Review of mutations in a nanobody designed against a Devosia PIN domain protein

Target sequence: MLGVDTNILVRFLADDDPVQTPLAIRLVGQEANHPYYVGLVVMAETYTVLTRVKKFPADRVISALRMVLRSDVFVVEDADIVREGLEDCERLGCGLADAIIARSHVARGCRATATFDIRAQRLDAMIAVEDCL

Starting nanobody sequence: QVQLVESGGGLVQAGGSLRLSCAASGSTSSIYSMGWYRQAPGKQRDFLAVILRFGFTEYADSVKGRFTISRDNAKNTAYLQMNSLKVEDTAVYYCAAILFGNPDNKYWGQGTQVTVSS

Here is the predicted structure of the unmutated complex.
Amino acid sequence: MLGVDTNILVRFLADDDPVQTPLAIRLVGQEANHPYYVGLVVMAETYTVLTRVKKFPADRVISALRMVLRSDVFVVEDADIVREGLEDCERLGCGLADAIIARSHVARGCRATATFDIRAQRLDAMIAVEDCL
Amino acid sequence: QVQLVESGGGLVQAGGSLRLSCAASGSTSSIYSMGWYRQAPGKQRDFLAVILRFGFTEYADSVKGRFTISRDNAKNTAYLQMNSLKVEDTAVYYCAAILFGNPDNKYWGQGTQVTVSS
């Protein structure tokens, strides 16, 4: 099984590089390699790059990553955590990385995650550092 | 390995609307993107809109806000909704596709005429 890095997924999803995107398309189109593995870090980074660097609307990025989760082309690490994290992004306007952190920590038995990030605190399982002292 | 057939062209008055369809057949699971272009007499073929396999869209500045591309993957069909049409939108409209196996080359339809009258 072959994994794909964040830049592969970004080029393929966004068609944003005239040299690298055709190569990413050819790679993803090789059915003999299906499915490609996509880690949690890659999913979180892809969301961040597409929304903050490439400036795509969050609803478009959420929709695209949901299609990645449904596709036979890819297998995603902890897909249920990613799927629920995308729902958090849609409902709360938080980042996918923060949603994955919160949900993965709870899945490992954490009662919550302490953070300085005000926006991340929209997540139920994210709490202010001051509230833990 | 794919064939593209445009439909929905015709004569429309300025300010009107028209919806173009592009039906794909053949190796349609290999389609990475579908797009729309147009060519007025004596001019080069101009990019209008593209929709990628996973839903991202891009538009030419000249049609942003007036034209909307969409795709029905179950029907292997792309659509171009054209609103607030102007006389300068008169052209032959072409559908194009890029396939996973051959991303540097476009497959083209035969085109459909759109004529906007004042």

The target is a predicted nucleic-acid-binding protein from Devosia that contains a PIN domain. The site is mostly helical. Target Phe12, Leu13 and Ala14 lie between a nonpolar patch that includes Leu50, Phe56, Val61, Met67, Val68 and Phe74, and a helix bearing Pro22, Ile25 and Gly29. Target Asp15, Arg26 and Arg60 supply charges.

The binder meets this surface with Tyr32 in CDR1, with Leu52, Phe54, Phe56 and Thr57 in CDR2, and with Phe100, Pro103 and Asp104 in CDR3. Numbering is sequential along each chain and follows no antibody scheme. All structures and effects on binding here are computed, so they are plausible estimates rather than measurements. Each variant is made from and compared with the best design so far, called the incumbent.

The first variant has isoleucine in place of Leu99, a CDR3 residue that only grazes target Ile25. The mutation is predicted to impair binding, and the starting design remains the incumbent. No reliable pose emerges, and so slight a contact does little to explain the loss. Branching next to the backbone may disturb the shape of CDR3.

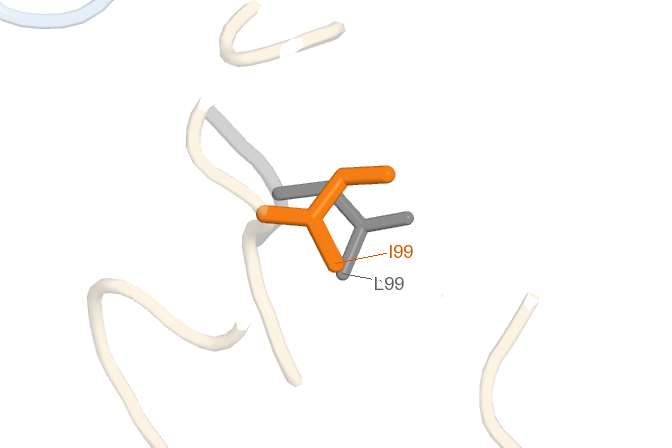
Isoleucine in place of binder Leu99, with no target residue near enough to draw; close-ups show the old side chain in gray, the new in orange and target residues in blue. Here and below, any dashes link polar atoms that lie close in one sampled model; some don't hold up in repeat predictions, and the text doesn't count them.

Next comes valine in place of the binder's Phe56, whose ring reaches from CDR2 to target Leu13, Ala14, Leu50, Phe56, Arg60, Val61 and Ala64. This variant comes out far behind in the prediction and is set aside. Its placement on the target is uncertain. Valine is nonpolar too, but probably too short to fill the space the ring occupies.

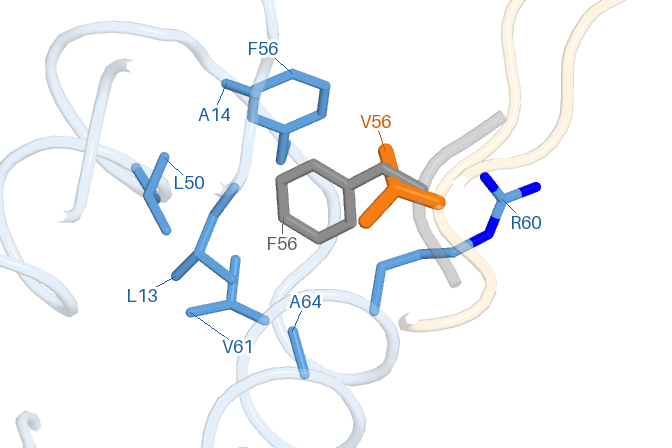
Valine in place of binder Phe56, with target Leu13, Leu50, Phe56, Arg60 and Val61.

In CDR3, lysine in place of Phe100 changes a residue that rests against target Phe12, Ile25 and Gly29. The exchange is computed to be strongly unfavorable and is not kept. The complex cannot be modelled with confidence, but a likely cause is the cost of taking a charged amine out of water and setting it on a nonpolar surface.

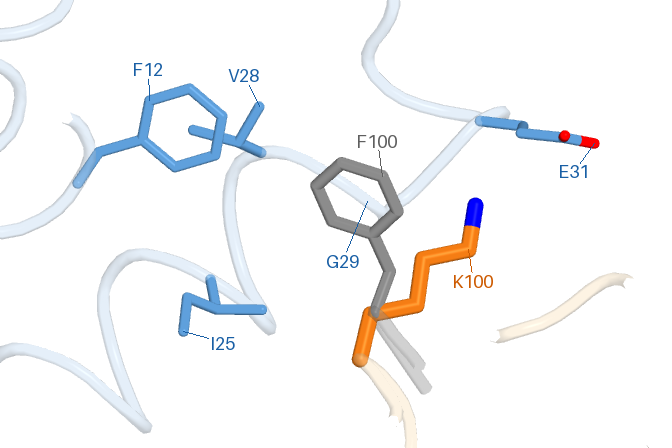
Lysine in place of binder Phe100, with target Phe12, Ile25, Val28, Gly29 and Glu31.

Further along CDR3, a variant puts leucine in place of Pro103, which lies on the target helix at Pro22, Ile25 and Arg26. It is predicted to be severely damaging, so proline stays. No dependable pose results. Proline is compact and restricts its own backbone, and leucine may both loosen the loop and crowd the helix.

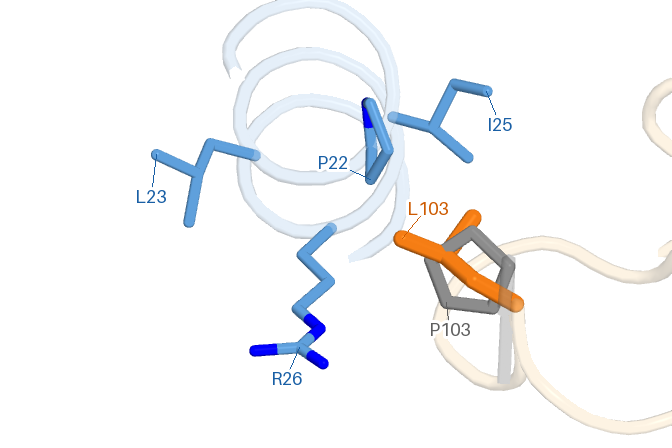
Leucine in place of binder Pro103, with target Pro22, Leu23, Ile25 and Arg26.

Phenylalanine in place of Tyr32 removes a hydroxyl from CDR1. The tyrosine contacts target Phe12 and Ile25 and makes a hydrogen bond to the backbone of that Phe12. The mutation is predicted to impair binding greatly and is dropped. The variant has no trustworthy pose. Since the ring is retained, the hydroxyl and its likely part in that hydrogen bond appear to matter a great deal.

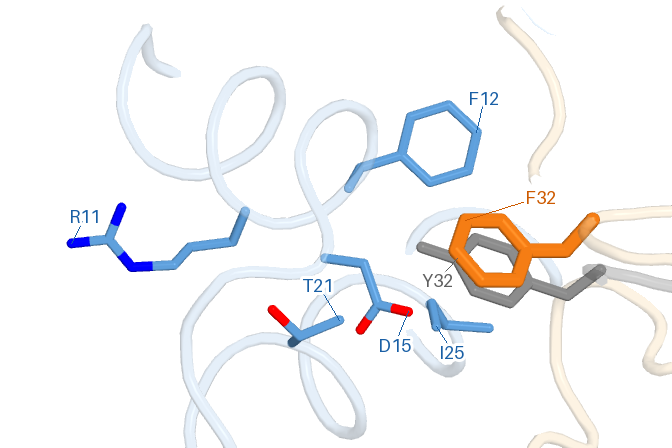
Phenylalanine in place of binder Tyr32, with target Arg11, Phe12, Asp15, Thr21 and Ile25.

Valine in place of Tyr32 puts a small branched side chain at the same position, beside target Phe12 and Ile25. The variant comes out far behind the incumbent in the prediction. Its contacts cannot be established, but valine has no side-chain group for hydrogen bonding and presumably also falls short of the surface the ring covers.

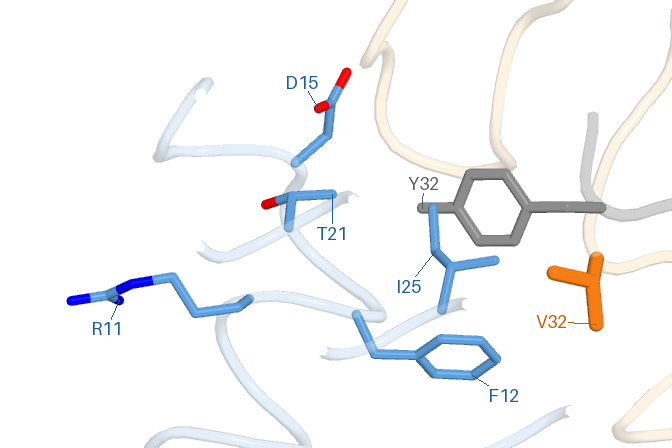
Valine in place of binder Tyr32, with target Phe12, Ile25 and their neighbors.

Leucine in place of Tyr32 offers target Phe12 and Ile25 a longer aliphatic side chain than valine. It is computed to be highly unfavorable, and the starting design still stands. Again no pose is credible. Nonpolar bulk alone, whether flat or branched, seems unable to substitute for tyrosine.

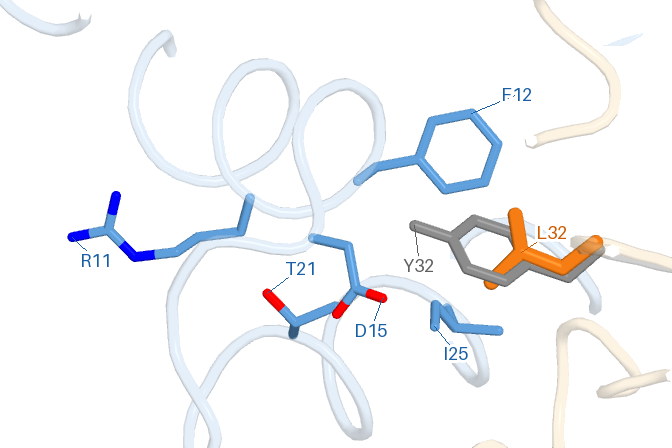
Leucine in place of binder Tyr32, with target Arg11, Phe12, Asp15, Thr21 and Ile25.

Aspartate in place of Pro103 brings a negative charge to the position that touches target Pro22, Ile25 and Arg26. This is predicted to be very damaging and is not adopted. The binding geometry is left unresolved. Any attraction to the arginine is probably outweighed by losing the proline ring and placing a carboxylate near nonpolar side chains.

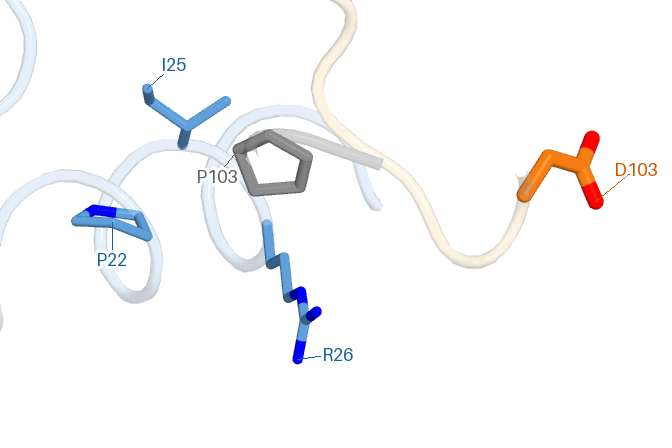
Aspartate in place of binder Pro103, with target Pro22, Ile25 and Arg26.

Methionine in place of the binder's Phe56 puts a flexible chain where the ring meets target Leu13, Ala14, Leu50, Phe56, Arg60, Val61 and Ala64. The mutation is predicted to improve binding greatly, and this variant becomes the incumbent. Met56 settles against target Leu13, Phe56, Arg60 and Val61, so broader contact is not the explanation. Methionine plausibly has the reach that valine lacks while adapting to the pocket more easily than a rigid ring.

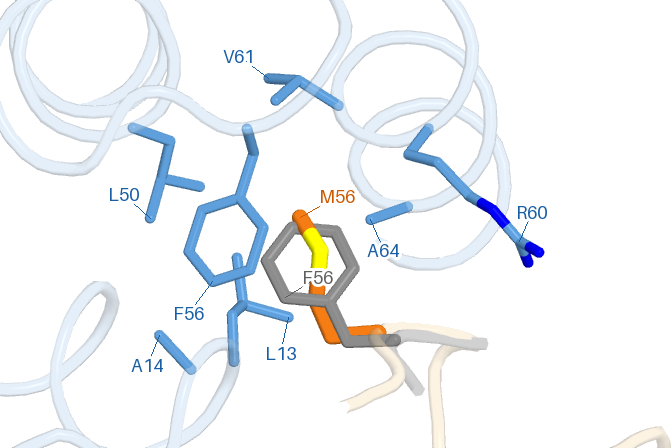
Methionine in place of binder Phe56, with target Leu13, Leu50, Phe56, Arg60 and Val61.

On that background comes methionine in place of Phe100, the CDR3 ring against target Phe12, Ile25 and Gly29. The variant comes out ahead in the prediction and takes over as incumbent, carrying both methionines. Met100 keeps the same partners, and binder Arg53 gains a contact with target Phe12. A pliable nonpolar chain may let the neighboring loops seat better. Lysine is flexible too, which suggests that its charge is the difficulty at this position.

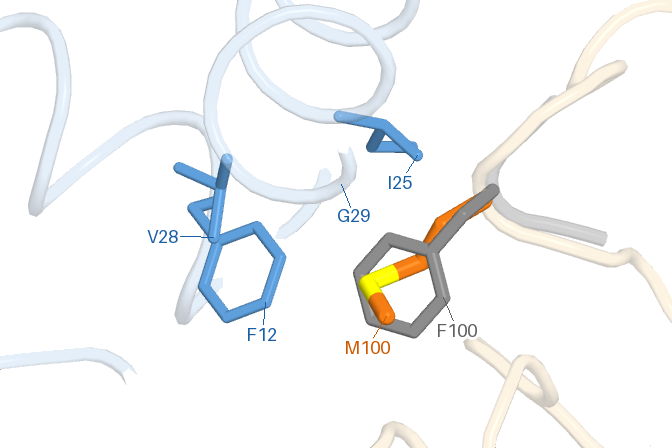
Methionine in place of binder Phe100, with target Phe12, Ile25, Val28 and Gly29.

Lysine in place of Glu58 reverses the charge of a CDR2 residue that only brushes the target's Phe56. The change is predicted to be advantageous and joins the two methionines in the incumbent. Lys58 forms a salt bridge with target Asp15 and a hydrogen bond to its backbone, while binder Tyr32 gives up a contact it has with Asp15 in the preceding design. The gain probably comes from replacing a like charge near that aspartate with a complementary one.

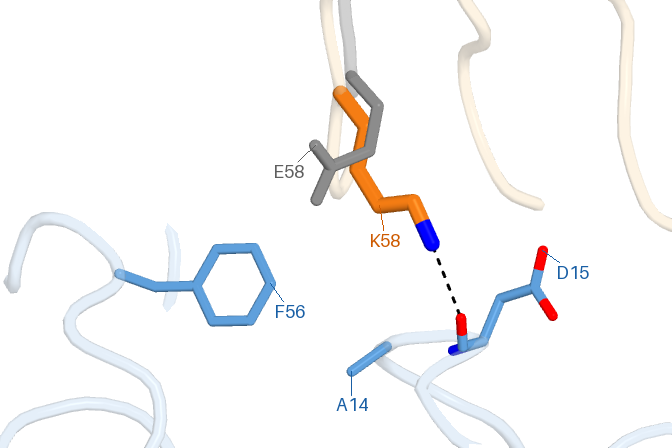
Lysine in place of binder Glu58, with target Ala14, Asp15 and Phe56.

Also in CDR2, asparagine in place of Phe54 substitutes a small amide for a ring that, in the incumbent, sits among target Phe12, Leu13, Ala64, Met67, Val68 and Phe74. The mutation is computed to be strongly unfavorable and is discarded. No convincing complex emerges. A short polar side chain would presumably leave this hydrophobic pocket largely unfilled.

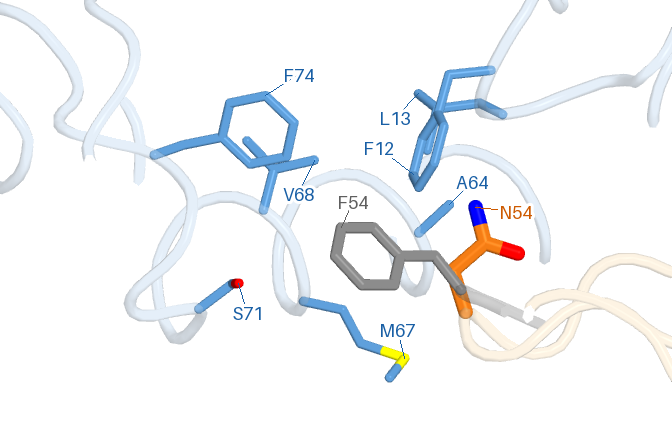
Asparagine in place of binder Phe54, with target Phe12, Leu13, Met67, Val68 and Phe74.

Asparagine in place of Asp104 neutralizes the CDR3 residue that forms a salt bridge with target Arg26. It is predicted to be tolerated, with essentially no change, and the incumbent keeps aspartate. Asn104 loses the bridge and only skims target Pro22, while binder Tyr32 regains contact with target Asp15. The bridge may contribute little, as is common for ion pairs exposed to water, or the regained contact may offset its loss.

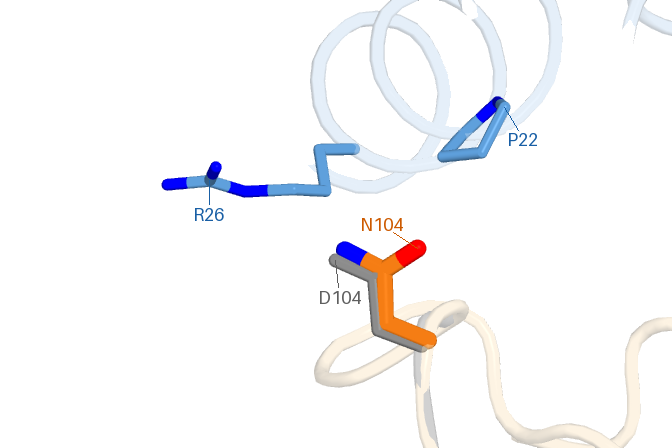
Asparagine in place of binder Asp104, with target Pro22 and Arg26.

Isoleucine in place of Pro103 sets a branched side chain where proline meets target Pro22, Ile25 and Arg26. The variant comes out behind in the prediction and is not carried forward. Ile103 still touches target Ile25 and Arg26 but loses Pro22. Binder Met56 picks up target Leu13, a contact it lacks in the incumbent. Proline's fit to the helix and its hold on the loop probably count for more than added bulk.

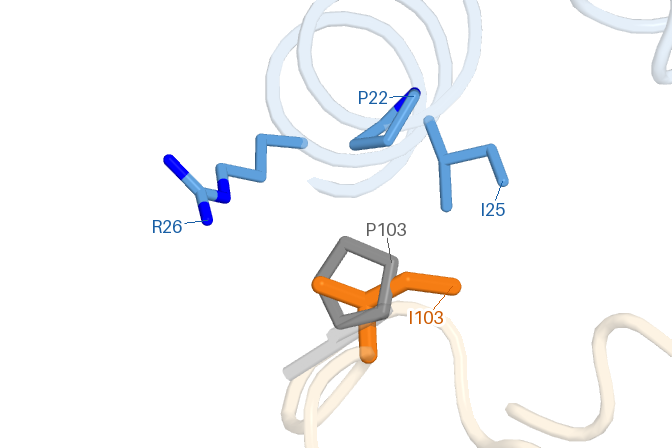
Isoleucine in place of binder Pro103, with target Pro22, Ile25 and Arg26.

Leucine in place of Tyr32 is now tried alongside Met56, Lys58 and Met100. In this incumbent the tyrosine still lies against target Phe12 and Ile25 and bonds to the Phe12 backbone. The mutation is predicted to impair binding severely, and tyrosine is retained. The pose is once more unreliable, suggesting that gains elsewhere do not relieve the dependence on this residue.

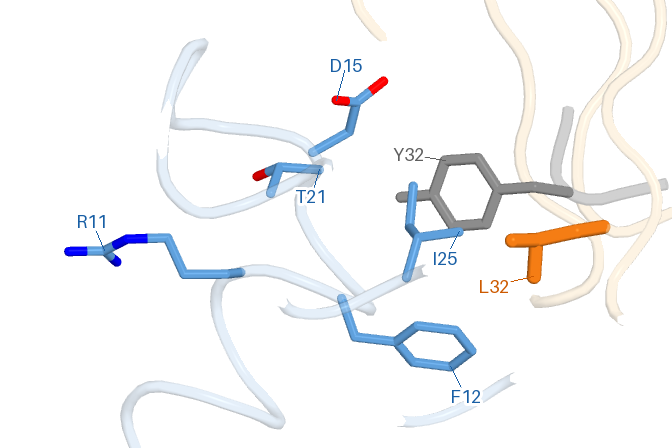
Leucine in place of binder Tyr32, with target Phe12, Asp15, Ile25 and nearby residues.

Tryptophan in place of Phe54 enlarges the ring held among target Phe12, Leu13, Ala64, Met67, Val68 and Phe74. The result is computed to be unfavorable, leaving the incumbent as it is. Trp54 adds a hydrogen bond to the backbone of target Leu13 but no longer touches Val68 or Phe74. Elsewhere, binder Met100 loses target Gly29 and binder Tyr32 gains target Asp15. The larger ring probably sits less deeply, at a cost the new bond does not repay.

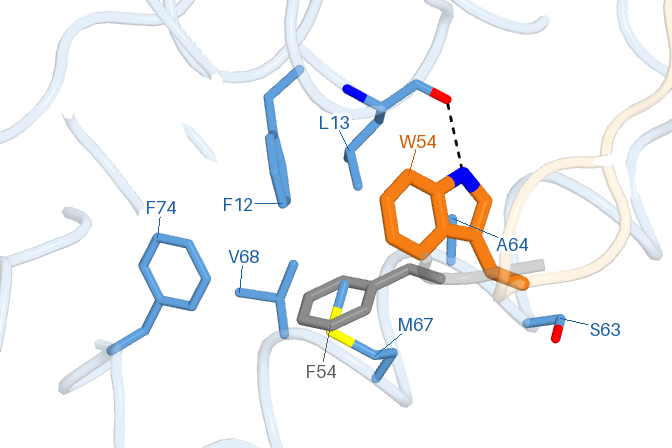
Tryptophan in place of binder Phe54, with target Phe12, Leu13, Ala64, Met67, Val68 and Phe74.

Arginine in place of Pro103 introduces a long, positive side chain at the contact with target Pro22, Ile25 and Arg26. It is predicted to be damaging and is left out. Arg103 finds no consistent partner, and the salt bridge from binder Asp104 to target Arg26 disappears, although binder Tyr32 gains contact with target Asp15. Loss of the proline's packing, perhaps with repulsion from Arg26, is the likely cause.

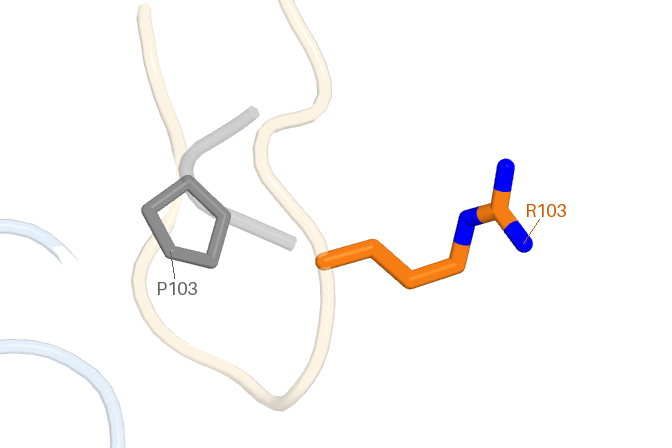
Arginine in place of binder Pro103, with no target residue near enough to draw.

Isoleucine in place of Tyr32 presents another aliphatic shape where the tyrosine touches target Ile25 and Phe12 and bonds to the latter's backbone. This variant comes out far behind in the prediction, and the incumbent is unchanged. It cannot be placed on the target with any assurance. Like every other replacement tried here it lacks the hydroxyl, which is the simplest shared explanation.

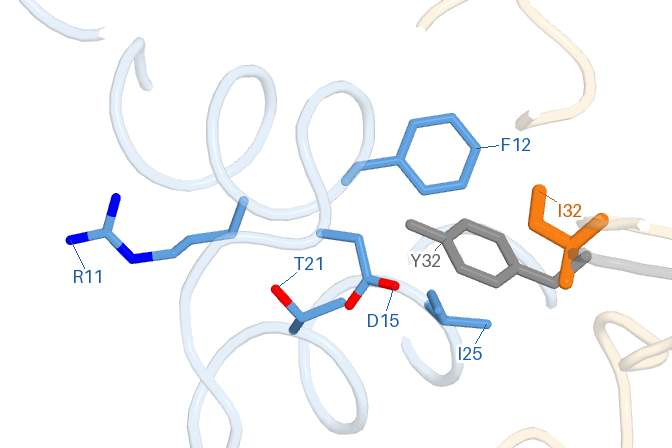
Isoleucine in place of binder Tyr32, with target Arg11, Phe12, Asp15, Thr21 and Ile25.

The best design overall has methionine in place of Phe56, lysine in place of Glu58 and methionine in place of Phe100. It comes out far ahead of the starting design in the prediction, and its interface is modelled with confidence.

Final nanobody sequence: QVQLVESGGGLVQAGGSLRLSCAASGSTSSIYSMGWYRQAPGKQRDFLAVILRFGMTKYADSVKGRFTISRDNAKNTAYLQMNSLKVEDTAVYYCAAILMGNPDNKYWGQGTQVTVSS

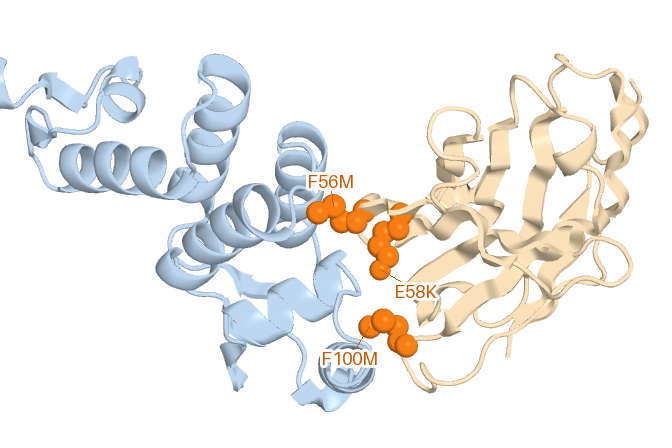
The whole final complex, with the target in pale blue, the binder in pale orange and the side chains that differ from the start as orange spheres.

Against this target, the predictions favor a closely fitted nonpolar core. Binder position 54 does best with phenylalanine, which spans the pocket from target Phe12 and Leu13 to Val68 and Phe74. Positions 56 and 100 favor the long, flexible, uncharged chain of methionine over phenylalanine. In the final model, binder Met56, the source of the largest predicted gain, lies against target Leu50, Phe56, Arg60 and Val61, while binder Met100 covers target Phe12, Ile25, Val28 and Gly29. Proline at binder position 103, resting on the target helix, is preferred to every alternative tried.

Among polar contacts, the predictions favor tyrosine at binder position 32, bonded to the backbone of target Phe12, and lysine at 58, paired with target Asp15. The salt bridge from binder Asp104 appears dispensable. Binder Leu52 touches target Ala14 and Asp15, and the backbone of binder Gly55 bonds to target Arg60, but neither position is tested. The changes to avoid, by these predictions, are removing the hydroxyl at 32, putting a small polar residue or a larger ring at 54, shortening 56 to valine, putting isoleucine at 99, placing a positive charge at 100 and giving up the proline at 103.